# Nanobody substitutions at the surface of a DUF6993 protein

The target is a DUF6993 domain-containing protein from Microbacteriaceae.

Target sequence: MVANGTAEQEKPFFDQVNGKLFASNGSANGRDIIDNLVASGFVKADMQVTPDKTSIGGNADSILFSVKIGDSCLLGQHGGAGYESSVQKALANGTCLIGKTRPIDW

Starting nanobody, numbered sequentially along the chain: DVQLVESGGGLVQPGGSLRLSCAASGDISRFNELGWYRQAPGKQRELVATIAGERITQYADSVKGRFTISRDNAKNTVYLQMNSLRPEDTAVYYCNAYLILGDGPDEEYWGQGTLVTVSS

In silico complex, binder last:
Amino acid sequence: MVANGTAEQEKPFFDQVNGKLFASNGSANGRDIIDNLVASGFVKADMQVTPDKTSIGGNADSILFSVKIGDSCLLGQHGGAGYESSVQKALANGTCLIGKTRPIDW
Amino acid sequence: DVQLVESGGGLVQPGGSLRLSCAASGDISRFNELGWYRQAPGKQRELVATIAGERITQYADSVKGRFTISRDNAKNTVYLQMNSLRPEDTAVYYCNAYLILGDGPDEEYWGQGTLVTVSS
Repeated sequence: MVANGTAEQEKPFFDQVNGKLFASNGSANGRDIIDNLVASGFVKADMQVTPDKTSIGGNADSILFSVKIGDSCLLGQHGGAGYESSVQKALANGTCLIGKTRPIDW
Repeated sequence: DVQLVESGGGLVQPGGSLRLSCAASGDISRFNELGWYRQAPGKQRELVATIAGERITQYADSVKGRFTISRDNAKNTVYLQMNSLRPEDTAVYYCNAYLILGDGPDEEYWGQGTLVTVSS
């Protein structure tokens, strides 16, 4: 982990952490993803994650998650199509994810 | 320097479909984020859809399930497929591309916009 690093500088470590999780647990849910990132040193308060379930109760096709670093966001997505990540600009409201996210209350 | 040119707007009845295209003069594969924004009369410009990387898509709640963003790197083109259009989707739609350099100023590009009118 790069101390005081930008989102671009942290992305290789972010990908390593997530890749290791998904290799060992291909069915990792949002809590598993967040807990793994916290254990790896990312700041929980700067995170967002989408629900494990759709509004009609079925499993979501993928889980989108993020860590805000400065004015940028590390985005990750994992599901049936595999894992991908990217860096994007934080939204105008200062968050990383559009729409409904679940509370990270644990 | 990259120029973005939108096309595909027009007049459509409620429930109809349109496909917007955004042709770029340069290589879109270098951008962190590509997106569509819209501005209705008297309102602020709002984010409609983004695609980060190759397939990380996000949508405003008001369009989720109806609109689909996609990209074709070989054609340097971003698309917005708009289905089940409603009168409240009436707006000028803008294409946006964003590059985060990390060690310098970010680069951001906007198109000139294409008007979509949904009216019976």

Every structure and change in binding described here is a computed prediction, not a measurement.

## CDR2 and the strand around target E84

The predicted binding outlook for the first candidate, A52I/R55F, is strongly negative. In the binder's CDR2, I52 packs against target L75 and Q88, which alanine only grazed. F55 keeps the backbone hydrogen bonds to target Q77 and E84, but loses arginine's salt bridge to E84 and its hydrogen bond to the A81 backbone. Either substitution could be responsible.

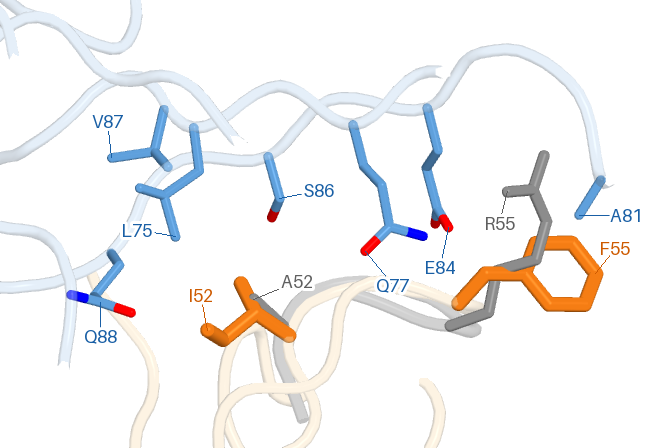
A52I/R55F near target L75, E84 and Q88, with old side chains gray, new ones orange and target residues blue. These views use one predicted model apiece and draw its polar contacts as dashes; a bond that most other predictions lack is treated as absent in the text.

Swapped into the reference, still the starting design, G53T/R55K is predicted to impair binding. Threonine rests against target E84 but lacks glycine's backbone hydrogen bond to target S86. Lysine keeps the positive charge yet forms no salt bridge, and binder E54 loses its backbone bond to target E84. The loop may need a geometry that charge alone cannot supply.

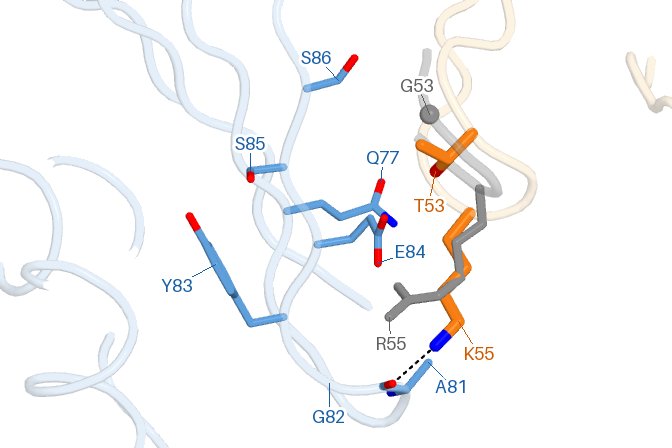
G53T/R55K beside target Q77, A81, E84 and S86.

I56M yields a binder expected to grip the target less firmly than the reference. Isoleucine sits against target L75, Q77, E84 and S85; methionine keeps these and also reaches L64, G76 and S86. The contacts don't explain the decline, though a flexible chain may cost more to hold still than a β-branched one.

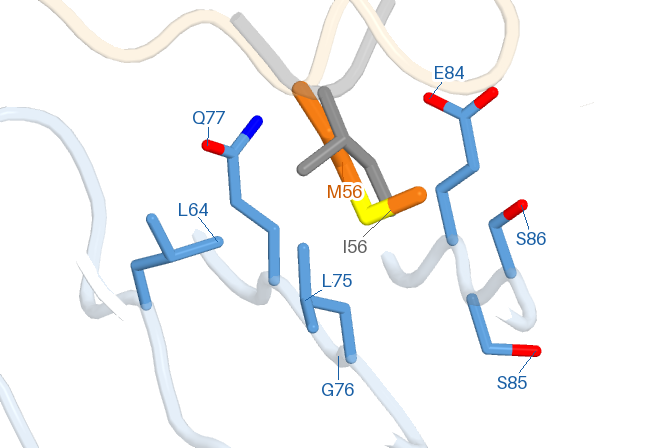
I56M among target L64, L75, Q77 and E84.

## CDR1, CDR3 and their CDR2 neighbours

With N32F/R55Q, the modelled complex seems far more loosely bound. In the reference, CDR1 residue N32 hydrogen-bonds to target E8 and the V87 backbone, while binder R55 pairs with target E84. Phenylalanine removes the amide and glutamine the charge, but the candidate cannot be placed reliably, so its contacts are unknown.

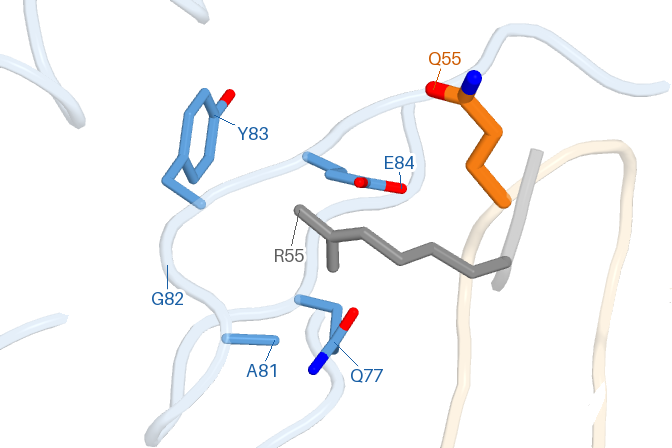
R55Q with target Q77, A81 and E84.

With the reference as the baseline, E33N raises predicted affinity. This CDR1 residue lies against target Q88 before and after, and binder I100 now also meets target K89. A shorter, neutral side chain perhaps lets the neighbouring loop settle against this strand. E33N is carried forward.

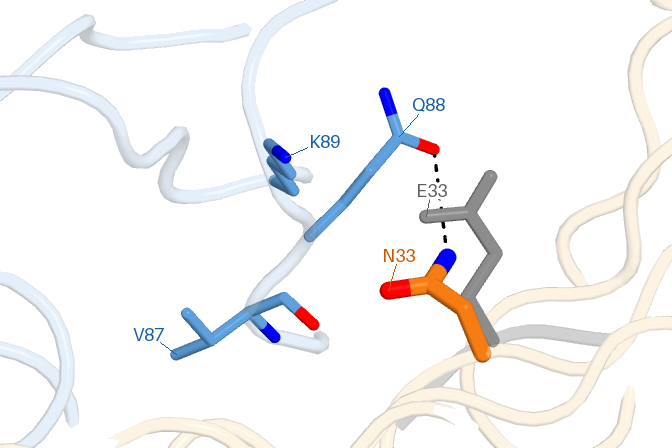
E33N beside target V87, Q88 and K89.

Adding Y59I/Y98E to the binder should make binding tighter, by the prediction. In CDR3, glutamate keeps tyrosine's packing against target K89 and adds a hydrogen bond to its backbone. CDR2 position 59 only brushes target I98 with either side chain. Elsewhere, binder N32 gains a backbone bond to target S86, and binder R55 packs against target A81. Neither substitution can be credited alone, and both join the reference.

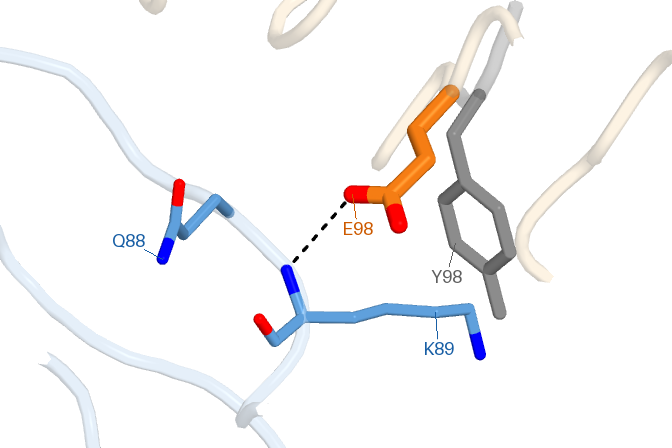
Y98E next to target Q88 and K89.

For I59Y/G102E, the computed outlook is negative. The restored tyrosine remains marginal to target I98. In CDR3, glycine hardly reached target T6 and E8, whereas glutamate lies against E8 and Q9 and hydrogen-bonds to Q9. The added contacts don't account for the loss; isoleucine may be preferable at 59, or an acid this near target E8 may carry a cost.

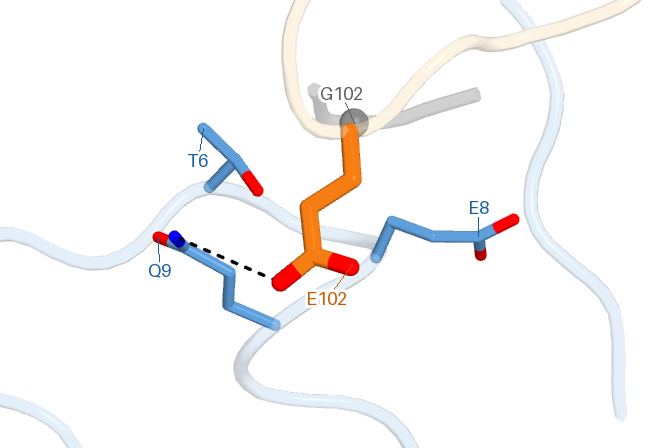
G102E near target T6, E8 and Q9.

## Along the target strand from E84 to K89

Introduced into the reference, E54L/R55F impairs modelled binding. L54 retains the backbone bond to target E84 and adds packing there. F55 lies against target A81 and E84 but cannot form the salt bridge, and binder G53 loses its bond to target S86. Hydrophobic contact seems a poor exchange for these polar interactions.

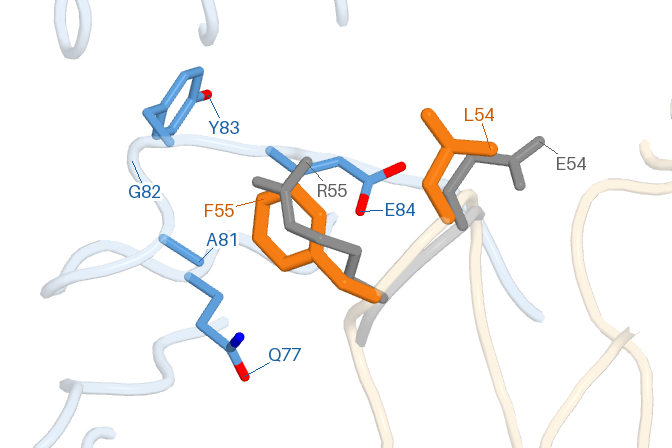
E54L/R55F alongside target Q77, A81 and E84.

A52M/E98I gives a binder predicted to hold the target far less firmly. Methionine reaches target L75 and Q88, while binder I98 loses glutamate's hydrogen bond and scarcely meets target K89. Binder N32, N33 and Q58 gain bonds to the target backbone, but N32 and G53 let go of target S86, and binder I56 leaves target L75. As with A52I, bulk at 52 may displace CDR2, though neither candidate isolates it.

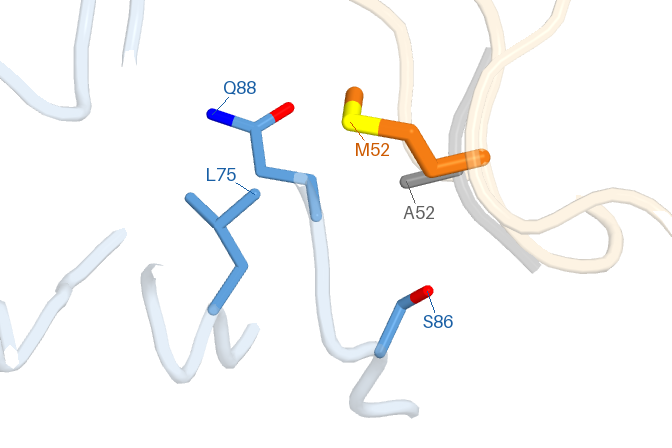
A52M facing target L75, S86 and Q88.

With G53Y/I59M, the computed complex looks much more loosely bound. The reference has binder G53 bonded through its backbone to target S86, and binder I59 at the fringe of target I98. No dependable binding mode emerges for the candidate, so crowding by the tyrosine ring is only a guess.

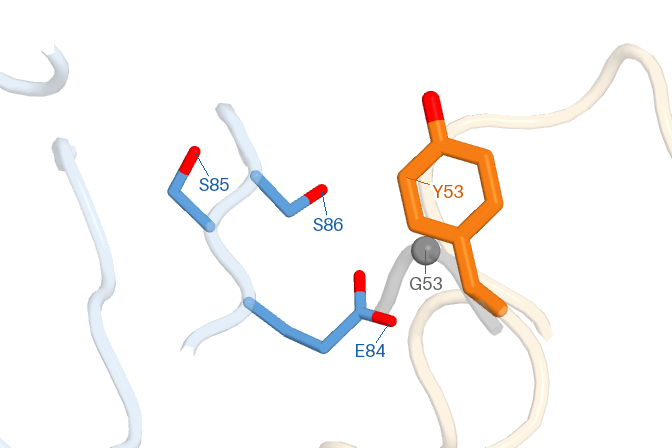
G53Y by target E84, S85 and S86.

## The hydrophobic patch and the polar contacts

Relative to the reference, Q58N sharply lowers predicted affinity. This CDR2 glutamine lies across target L64, L97 and I98 and hydrogen-bonds to the backbone of that isoleucine. Asparagine offers the same amide on a chain one methylene shorter. Its placement is uncertain, but reach is the likely problem.

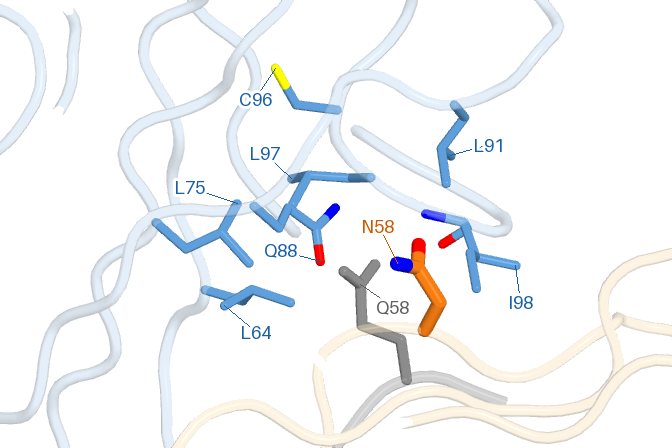
Q58N laid onto the earlier design's pose, near target L64, C96, L97 and I98.

Adding N32Q is expected to make binding weaker. Here the amide side chain grows longer, the backbone bond to target S86 disappears, and glutamine only skims target E8, S86 and V87. This CDR1 site appears to suit the more compact asparagine.

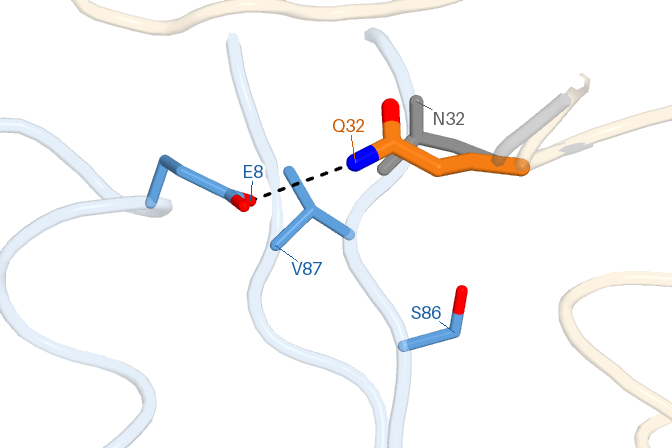
N32Q with target E8, S86 and V87.

The predicted outlook for R55K alone is negative. Lysine hydrogen-bonds to the target A81 backbone and keeps the backbone bond and packing with target E84, but the salt bridge is gone. Since the charge is unchanged, arginine's reach or its broad guanidinium group probably matters.

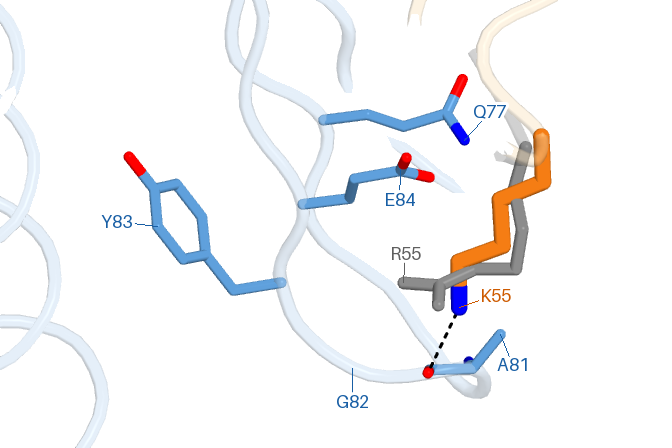
R55K near target Q77, A81 and E84.

## CDR3 and target K89

Swapped into the reference, E98I/G102E boosts predicted binding. Binder I98 packs against target K89 without glutamate's hydrogen bond, while binder N33 now bonds to that lysine's backbone and packs against it. Binder N32 trades its bond to target S86 for one to the V87 backbone, and binder I100 leaves V87. E102 makes no lasting contact with the target.

Each substitution appeared earlier in a losing pair on this same reference, so the accompanying change matters. The gain may come from the rearrangement around target K89, but cannot be assigned to either one. Both are carried forward.

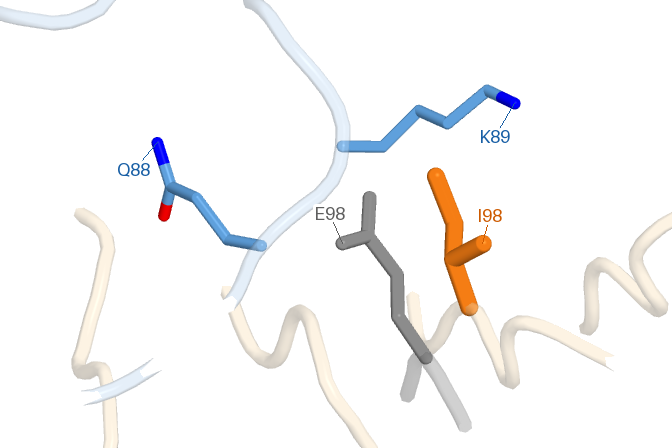
Binder E98I beside target Q88 and K89.

## CDR2 from the turn to Q58

G53L yields a binder modelled to grip far less firmly than the new reference. Glycine by now only grazes target E84 and S86, and leucine gains no real contact. Its neighbours suffer: binder E54 loses its backbone bond to target E84, packing there instead, and binder R55 loses its own to target Q77. Glycine probably permits a turn that larger residues distort, which also fits the threonine and tyrosine candidates.

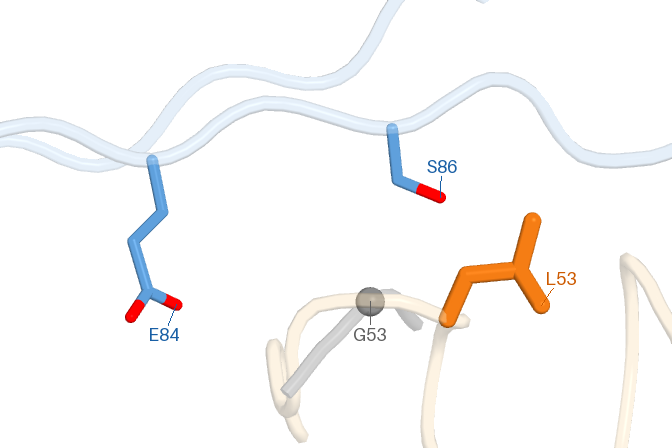
G53L next to target E84 and S86.

With T57D/Q58N, the predicted complex seems far looser. In the reference, binder T57 hardly meets target Q77, while binder Q58 covers the hydrophobic patch and bonds to the backbones of target C96 and I98. The candidate has no trustworthy placement. Q58N was already very damaging alone, so little can be concluded about the aspartate.

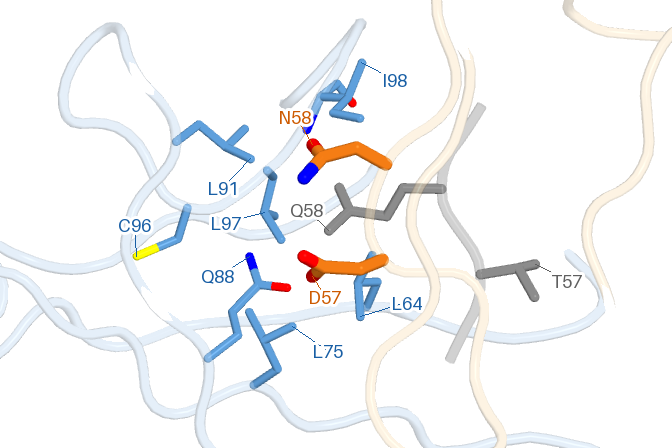
T57D/Q58N laid onto the earlier design's pose, with target L64, C96, L97 and I98.

Against the reference, E54P/Q58M lowers computed affinity. Methionine preserves the packing on target L64, L97 and I98 but loses glutamine's hydrogen bonds. Proline, which has no backbone NH, touches target E84 without the former backbone bond, and binder I56 slips off target L75. Either loss of hydrogen bonding could explain the result.

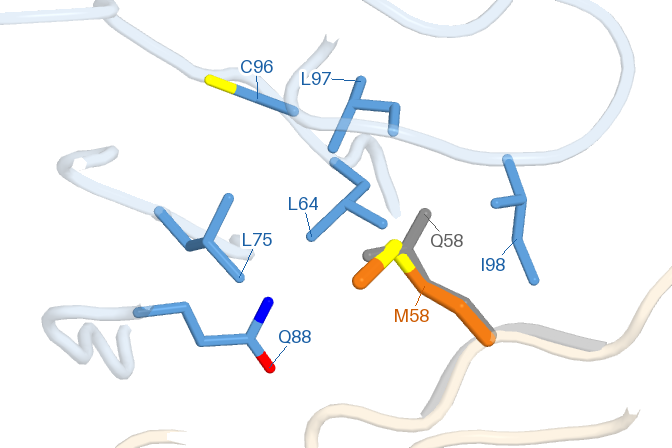
Q58M among target L64, C96, L97 and I98.

## What the target asks of a binder

The best design is the E98I/G102E candidate, which differs from the start by E33N/Y59I/Y98I/G102E. It is predicted to bind far better than the starting nanobody, with a confidently modelled interface.

Final sequence: DVQLVESGGGLVQPGGSLRLSCAASGDISRFNNLGWYRQAPGKQRELVATIAGERITQIADSVKGRFTISRDNAKNTVYLQMNSLRPEDTAVYYCNAILILEDGPDEEYWGQGTLVTVSS

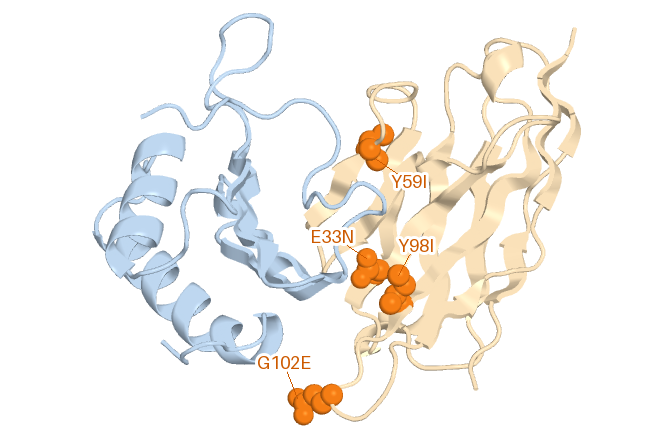
The whole final complex, target pale blue and binder pale orange, with side chains that differ from the start as orange spheres.

The predictions favor keeping the core of the binder's CDR2: a small residue at 52, glycine at 53, and the backbones of 54 and 55 bonded to target E84, with 55 also bonded to target Q77. Arginine is preferred at 55, although its salt bridge is absent from the final model. Position 56 does better with isoleucine than methionine. Position 58 appears to need both the length and the amide of glutamine, to cover target L64, L97 and I98 and bond to the backbone there, while framework L47 also rests on target I98.

Around target V87 to K89, the predictions favor compact asparagines at binder 32 and 33. In the best model, binder N33, I98 and I100 surround target K89, and binder D106 forms a salt bridge with it. Binder I59, I98 and E102 are supported only in combination with other substitutions.

The models argue against bulk in the CDR2 turn, altered amide length at binder 32 or 58, and trading hydrogen bonds for hydrophobic surface. Additional contacts alone are a poor guide to tighter predicted binding.